The target is a DUF5130 family protein from an Actinomycetota bacterium, and the sequence used here may be a single domain of it. The site combines the edge of a β-sheet with neighbouring helices, and the binder is a 94-residue minibinder. All structures are predicted, and every outcome rests on scoring their interfaces rather than on measurement.

Target sequence: MLNLRTTEEAQVPAGDVAVLTDHQRSELTRLVQTAEKLSGLTFSVYVGDLASGRKTALSLHGQLQDPAMSVLVAVDPNDRELHIITGRQARVGLTNHACSLAAMSMTSSFNVGDLLGGLRDGLIALGEQGRSAPVLHVRDV

Starting binder: SEALLRDLALVGAAIRFALAAAGSKGTTLVIVEASDNAFSVKFPRVKMTAEEAKAEAEKKYGELKDGPPAAYGSRNKDGSIDKVVVVVPPDDEN

Predicted structure:
């Protein structure tokens, strides 16, 4: 499952790729894959300028290959913004409450300059919260 | 109804985040914008005054009424909540 590469190559402006080292990109790729394994959703990460903030993040999400199953985590470090965008299927598990918990974890790390640590904690939290709870079939019989 | 439960959950998530973040030491401003498909946060800034925070929020959301923590919203054509914006101004250091 390719998500960071697809985002970076086809749908994400080159500026965000330019601010990450090869090591940081490899770590983010691993973290994204972990979140995808935990949840069954597709994850994409964008780090860089968001010219129109939330609107830009929504546009980036709409350009993903399967937006309905996709979660975009978009961080603008300069404007200090975080956007968690969920597709229609993704938000069955990733409610606003779940996103708020992940956002709190991420922003705590971002506030002390730990961008990669914040993304790690947030992606793991989103992966865990995004795991669709099995529908409990209560058999009345 | 399901629409009402959705609206309450959306507003609740935004308010819970904003109040929790505002309670953190050194937190100056919290702005949360939440809709069904998007949860957006402007990170807290140390040393931003309430007037600076309001001015910054008004650039994005239009005129905000004065007061302590406030929720502003827009509605879809069917009356359901489209988005909510929560602004928590700086805590006064006692």
């Amino acid at each position: 499952m390719l998500n960071l590469r697809t985002t970076e190559e086809a749908q994400v402006p080159a500026g965000d790729v330019a601010v990450l080292t090869d090591h940081q990109r490899s770590e983010l790729t691993r973290l994204v894959q972990t979140a995808e394994k935990l949840s069954g959703l597709t994850f994409s990460v964008y780090v860089g300028d968001l010219a129109s903030g939330r609107k830009t993040a929504l546009s980036l999400h709409g350009q993903l290959q399967d937006p309905a199953m996709s979660v975009l985590v978009a961080v603008d470090p300069n404007d200090r913004e975080l956007h968690i965008i969920t597709g229609r299927q993704a938000r069955v598990g990733l409610t606003n409450h779940a996103c708020s918990l992940a956002a709190m974890s991420m922003t705590s790390s971002f506030n002390v300059g730990d961008l990669l640590g914040g993304l790690r904690d947030g992606l793991i939290a989103l992966g865990e919260q995004g795991r669709s709870a099995p529908v409990l079939h209560v058999r009345d019989v | 109804s399901e629409a009402l439960l959705r609206d309450l959950a959306l507003v609740g998530a935004a308010i819970r985040f904003a109040l929790a973040a505002a309670g953190s030491k050194g937190t100056t401003l919290v702005i949360v914008e939440a809709s069904d498909n998007a949860f957006s946060v402007k990170f807290p800034r140390v040393k931003m005054t309430a007037e600076e925070a309001k001015a910054e929020a008004e650039k994005k959301y239009g005129e905000l009424k004065d007061g302590p923590p406030a929720a502003y919203g827009s509605r879809n054509k069917d009356g359901s909540i489209d988005k909510v914006v929560v602004v928590v101004p700086p805590d006064d250091e006692n």

At the start, the binder's second strand and the loop before it extend the target's sheet: binder N37, F39, V41 and F43 pair through their backbones with target T86, I84, L82 and R80, respectively. The binder's first helix lies against the target helix carrying N96, S100, A103 and M104. Each trial mutates the template, meaning the best binder so far, and is compared with it.

## Trial 1: A20Q and A38W

Binder A20, in the first helix, rests on target M104, while A38, in the second strand, only grazes target R54, L58, I84, I85 and N96. The double mutant ranks worse and is dropped. Q20 hydrogen-bonds to the M104 backbone and W38 lies against R54, L58 and I85, but binder A13 and F17 lose target N96 and S100, respectively. The bulky indole may disturb the helix's seating, though neither mutation is isolated.

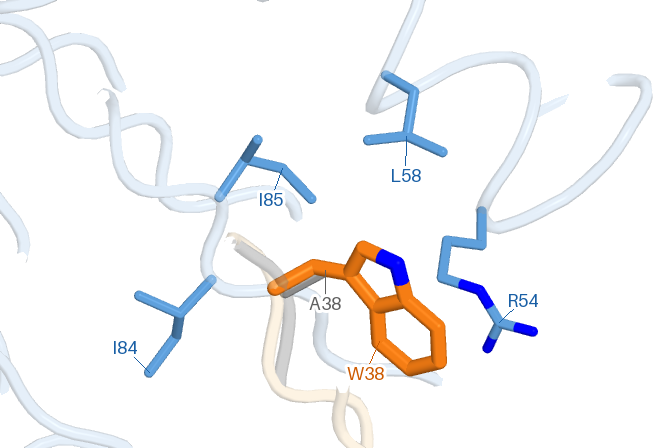
A38W beside target R54, L58, I84 and I85, with the old side chain gray, the new one orange and target residues blue. Dashes in these pictures mark polar contacts in a single prediction; the discussion ignores those that don't recur across predictions.

## Trial 2: K60T

Binder K60, in the second helix, forms a salt bridge with target E81. Threonine comes out behind in the prediction, so lysine stays. Short and uncharged, T60 makes no lasting target contact, and several first-helix contacts also disappear. Losing the charge pair is a plausible cause.

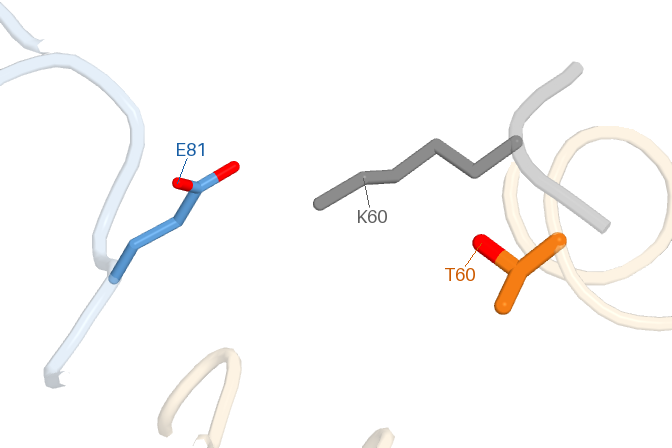
K60T with target E81.

## Trial 3: S35Q and A38W

Binder S35, in the first strand, hydrogen-bonds to target R54 and, through its backbone, to N96; A38 sits lightly beside the same residues. This pair is inferior by the score and is set aside. Q35 keeps only the backbone bond, W38 meets target R54 and I85, and the first helix again sheds contacts. Either the lost R54 bond or the tryptophan's bulk could be responsible.

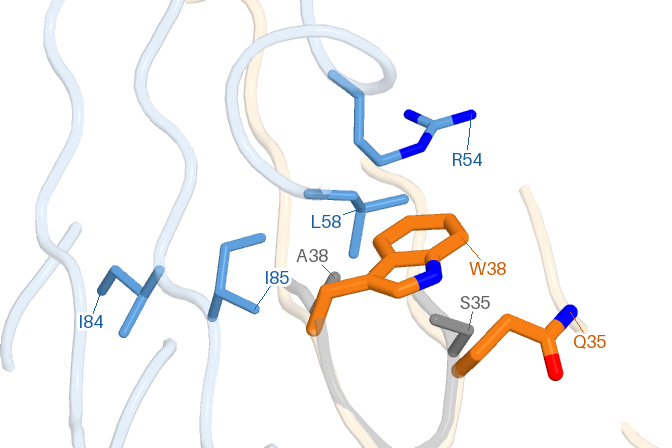
A38W and S35Q with target R54, L58, I84 and I85.

## Trial 4: A13S

Binder A13, in the first helix, leans on target N96. Serine ranks about level, leaving the template unchanged. S13 keeps that contact and adds a hydrogen bond to the backbone of target H97, while binder F43 loses target L82 and F110. The gains and losses may cancel.

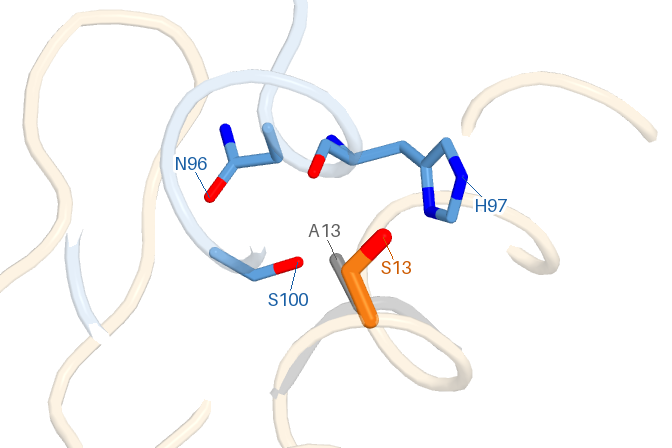
A13S with target N96, H97 and S100.

## Trial 5: F17H and A20Q

In the first helix, binder F17 covers target S100, A103 and M104, and A20 also touches M104. The design ranks far better and becomes the template. Neither new side chain holds a steady target contact. Instead, binder V11, I15 and L19 now meet target S100, T107 and N111, respectively. Making one helix face more polar may favor presenting another, hydrophobic one, but the credit belongs to the pair.

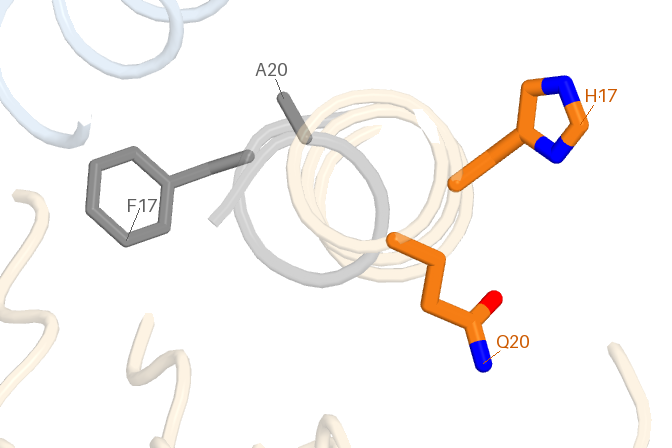
F17H and A20Q, with the old binder laid onto the new pose.

## Trial 6: N37Q

Binder N37, in the loop before the second strand, pairs backbone to backbone with target T86. The mutant comes out far behind and is discarded. Q37 preserves the pairing and reaches target L58 and I85, but binder I15 loses target T107, and F43 loses target N111. Accommodating the longer side chain may cost contacts at the other end of the site.

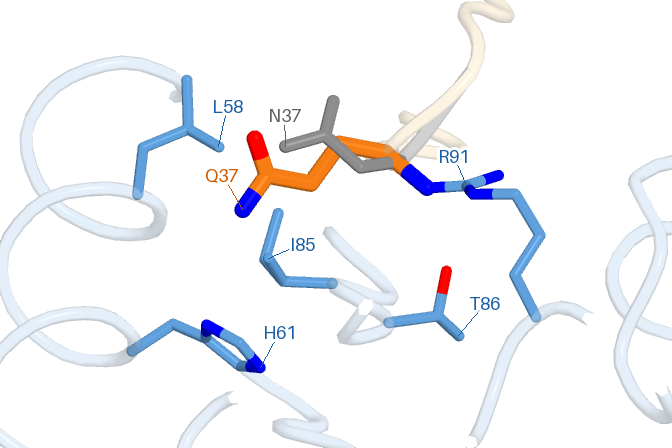
N37Q with target L58, H61, I85, T86 and R91.

## Trial 7: A38I and R45A

Binder A38 skims the target patch around R54, L58 and I85, and R45, farther along the strand, lies against target R80 despite their like charges. The result is far inferior by the score, and the template stands. I38 engages the patch and A45 leaves R80, while binder I15, L19 and S35 lose their respective links to target T107, N111 and R54. These losses may outweigh any relief of repulsion.

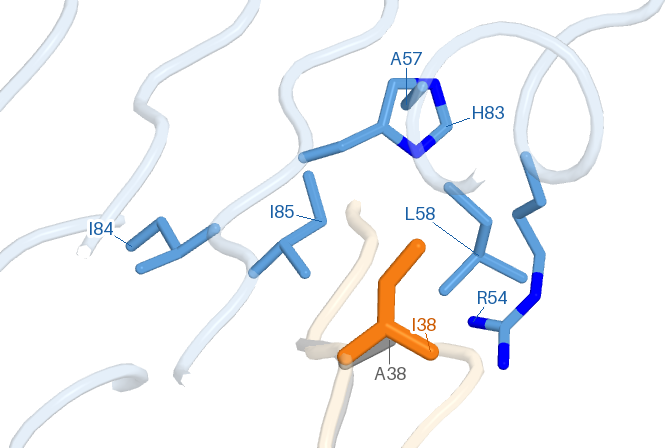
A38I with target R54, A57, L58, H83, I84 and I85.

## Trial 8: E33L and S40T

Binder E33, in the first strand, forms a salt bridge with target R54, and S40, in the second, hydrogen-bonds to target R54 and H83. Together the mutations rank far worse, and neither is kept. T40 retains serine's bonds, but L33 leaves the target and the binder shifts. Removing the charge opposite R54 is a likely contributor, although threonine's extra methyl could also matter.

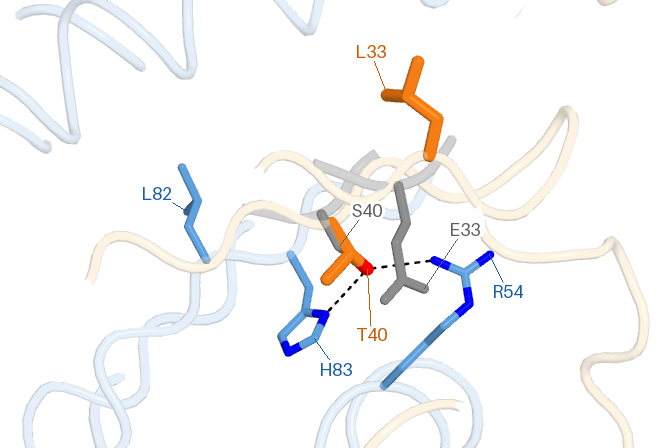
S40T and E33L with target R54, L82 and H83.

## Trial 9: L19K

Binder L19, in the first helix, sits against target T107 and N111. Lysine falls far behind in the prediction, so leucine remains. K19 finds no stable partner, and the pose changes, bringing binder H17 onto target A103 and M104 as V11 and I15 lose contacts. A charge probably suits this hydrophobic helix face poorly, since burying it means stripping away water.

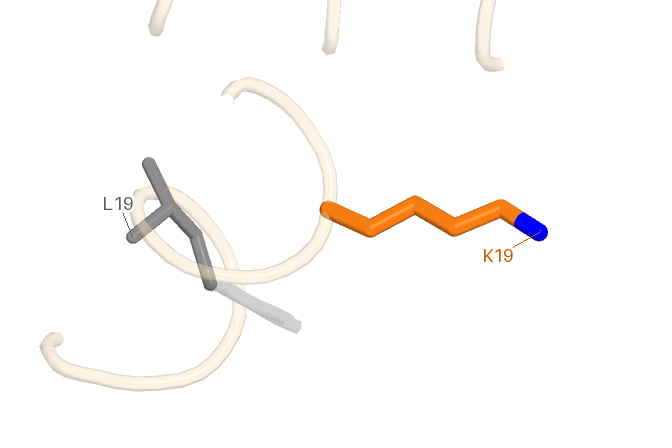
L19K, with the old binder superimposed on the new pose.

## Trial 10: G23A

Binder G23, in the loop after the first helix, just brushes target N111. Alanine ranks far worse and is not retained. A23 has no persistent contact, and binder V11, I15 and L19 all lose target partners. Glycine may permit a backbone turn that positions the helix, something the contacts alone cannot establish.

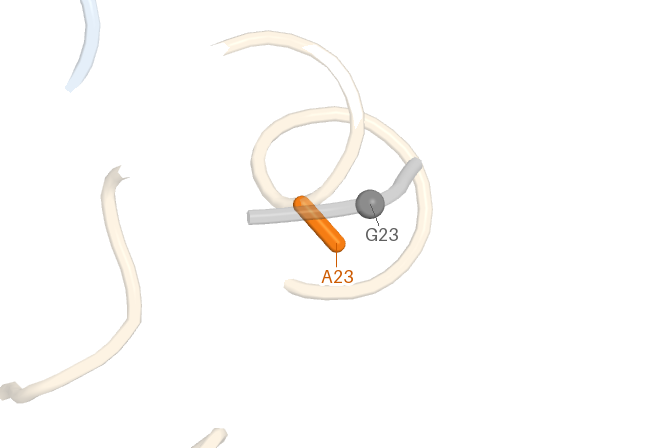
G23A, with the old binder overlaid on the new pose.

## Trial 11: V11I

Binder V11, in the first helix, nestles against target S100 and M104. By the score, isoleucine is far inferior, and valine stays. Although larger, I11 only grazes S100, and binder I15 and L19 lose target T107 and N111. The fit here may be too close for an extra carbon.

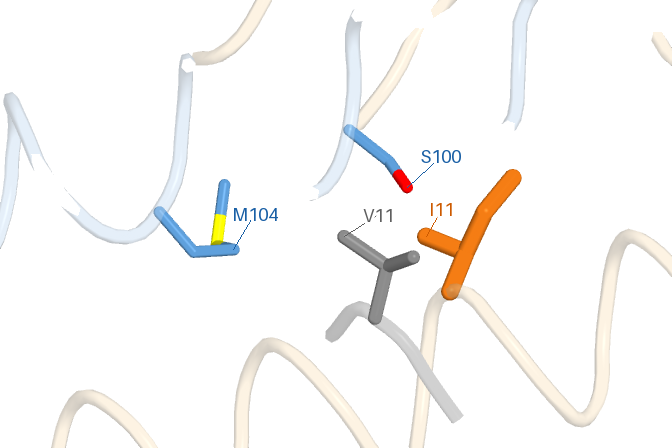
V11I with target S100 and M104.

## Trial 12: D36E

Binder D36, in the loop between the first two strands, makes only glancing contact with target T86 and R91. Glutamate comes out far behind and is dropped. E36 gains a backbone hydrogen bond to R91, yet binder I15 and L19 again lose target T107 and N111. With charge unchanged, side-chain length or loop geometry is the likelier cause.

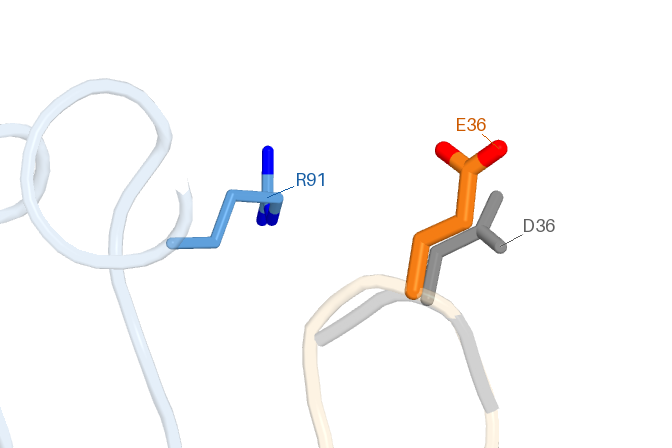
D36E with target R91.

## Trial 13: H17L and K65L

Neither binder H17, in the first helix, nor K65, in the third strand, steadily touches the target. The pair ranks better and is carried forward as the template. Both leucines also stay clear of the target, while binder V41 gains contact with target T107. The contacts explain little here; leucine might stabilize the helix or improve the binder's internal packing.

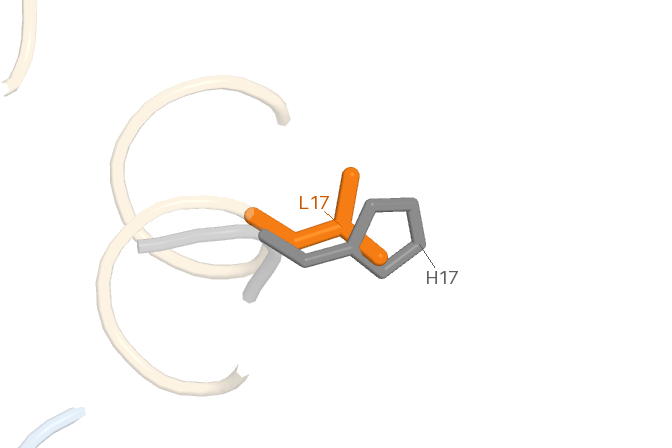
H17L in the binder.

## Trial 14: A38N and F43P

Binder A38 now touches target R54. Binder F43 pairs with the backbone of target R80 and lies against R80, T107, F110 and N111. The prediction puts this design far behind, so the template holds. N38 meets target I85, P43 meets target D79, R80 and E81 without the backbone bonds, and the binder moves. Proline lacks both an amide hydrogen and an aromatic ring, making it the likelier cause, though it is not tested alone.

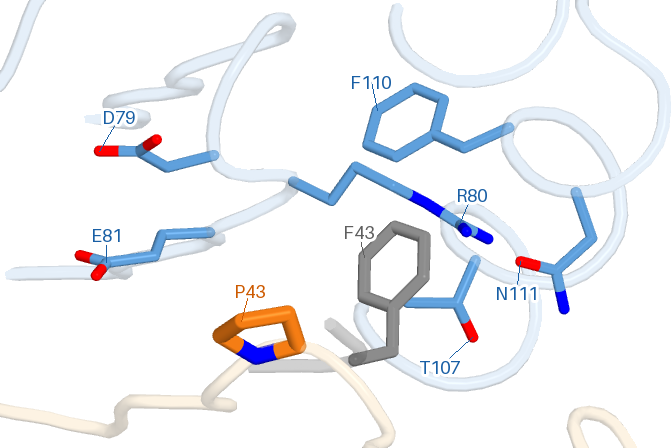
F43P with target D79, R80, E81, T107, F110 and N111.

## Trial 15: A22G and R45E

Binder A22, in the loop after the first helix, lightly touches target N111 and V112, and R45 lies beside target R80. The ranking is essentially unchanged, and neither mutation is adopted. Neither new residue holds a target contact, so reversing the charge yields no salt bridge. Target M104 trades binder V11 and I15 for R16, L17 and Q20, apparently an even exchange.

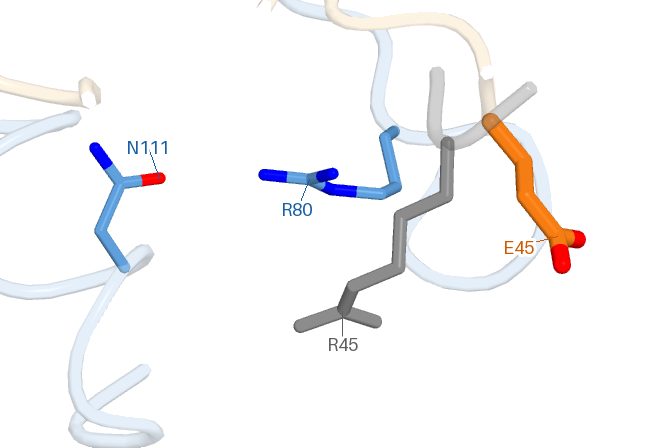
R45E with target R80 and N111.

## Trial 16: P44L

Binder P44, in the second strand, scarcely reaches target R80. Leucine is superior by the score and enters the template. L44 has no steady target contact, but the pose shifts, with binder R16, L17 and Q20 replacing V11 and I15 at target M104. Removing proline may free the strand's backbone. Similar helix contacts bring no gain in trial 15, so they do not explain the result alone.

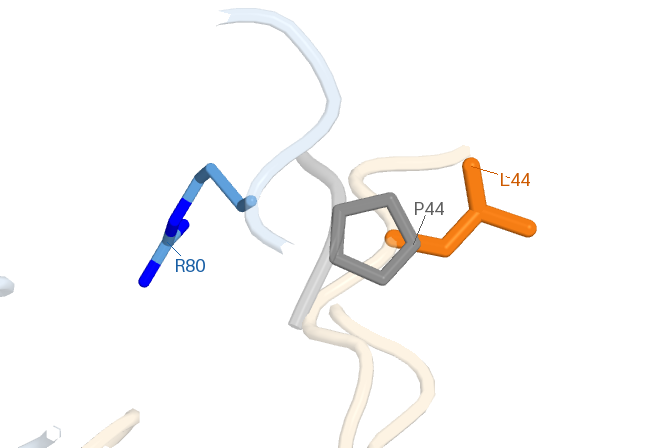
P44L with target R80.

## Trial 17: L17K and F39L

Binder L17 now rests on target M104, while F39 pairs with the backbone of target I84 and covers C99, S100 and A103. This combination ranks far worse and is discarded. K17 leaves M104, L39 keeps the pairing but no longer reaches A103, and binder Q20 loses its hydrogen bonds to target M104 and T107. Reduced hydrophobic contact at either position could account for the drop.

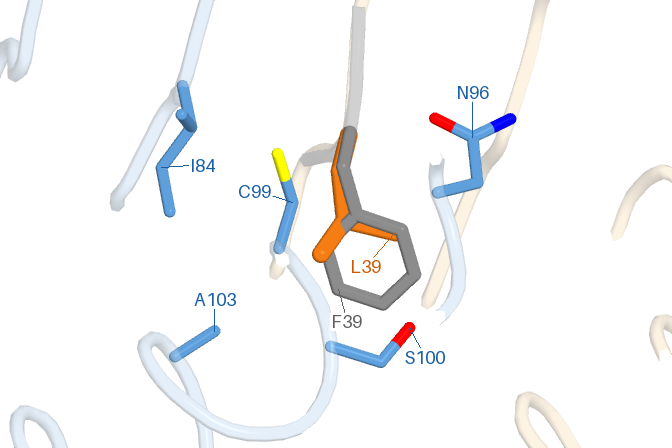
F39L with target I84, N96, C99, S100 and A103.

## The final design

The best design comes from trial 16 and carries F17L, A20Q, P44L and K65L relative to the start. It ranks far better than the starting binder, and its interface is predicted with confidence.

Final binder: SEALLRDLALVGAAIRLALQAAGSKGTTLVIVEASDNAFSVKFLRVKMTAEEAKAEAEKKYGELLDGPPAAYGSRNKDGSIDKVVVVVPPDDEN

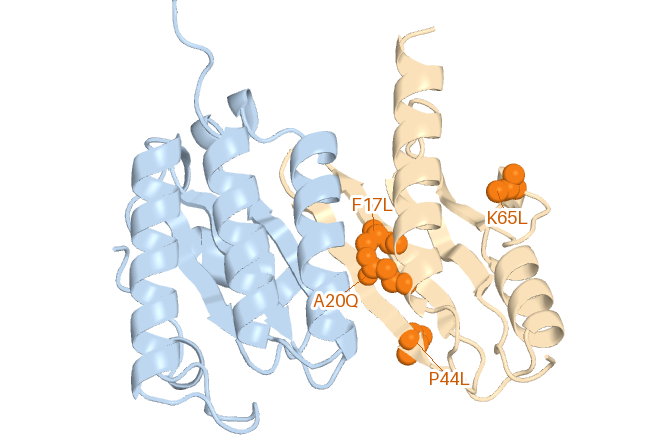
The final complex, with the target pale blue, the binder pale orange and side chains that differ from the start as orange spheres.

## What this target wants

The predictions favor a binder that extends the target's sheet, with N37, F39, V41 and F43 pairing to target T86, I84, L82 and R80. The best design keeps aromatic rings at binder 39 and 43, reaching target C99, S100 and A103 from the first and R80 and T107 from the second. Small polar S35 and S40 hydrogen-bond to target R54, with acidic E33 alongside, and binder K42 supplies a positive charge opposite target E81.

Along the target helix, the favored arrangement places binder R16 and hydrophobic L17 against M104. Binder Q20 offers a neutral amide, with hydrogen bonds to target T107 and N111 and the backbones of M104 and S108. The binder helix changes contacts readily, so preferences for V11 and L19 may belong to the earlier pose.

The predictions disfavor lengthening binder loop residues 36 and 37, replacing G23 with alanine, or exchanging K60 for threonine. Larger residues at 38, proline at 43, leucine at 33 or 39, and lysine at 17 also appear only in designs that rank worse, though always alongside another mutation. An added local contact often fails to improve predicted binding when contacts elsewhere along the site are lost.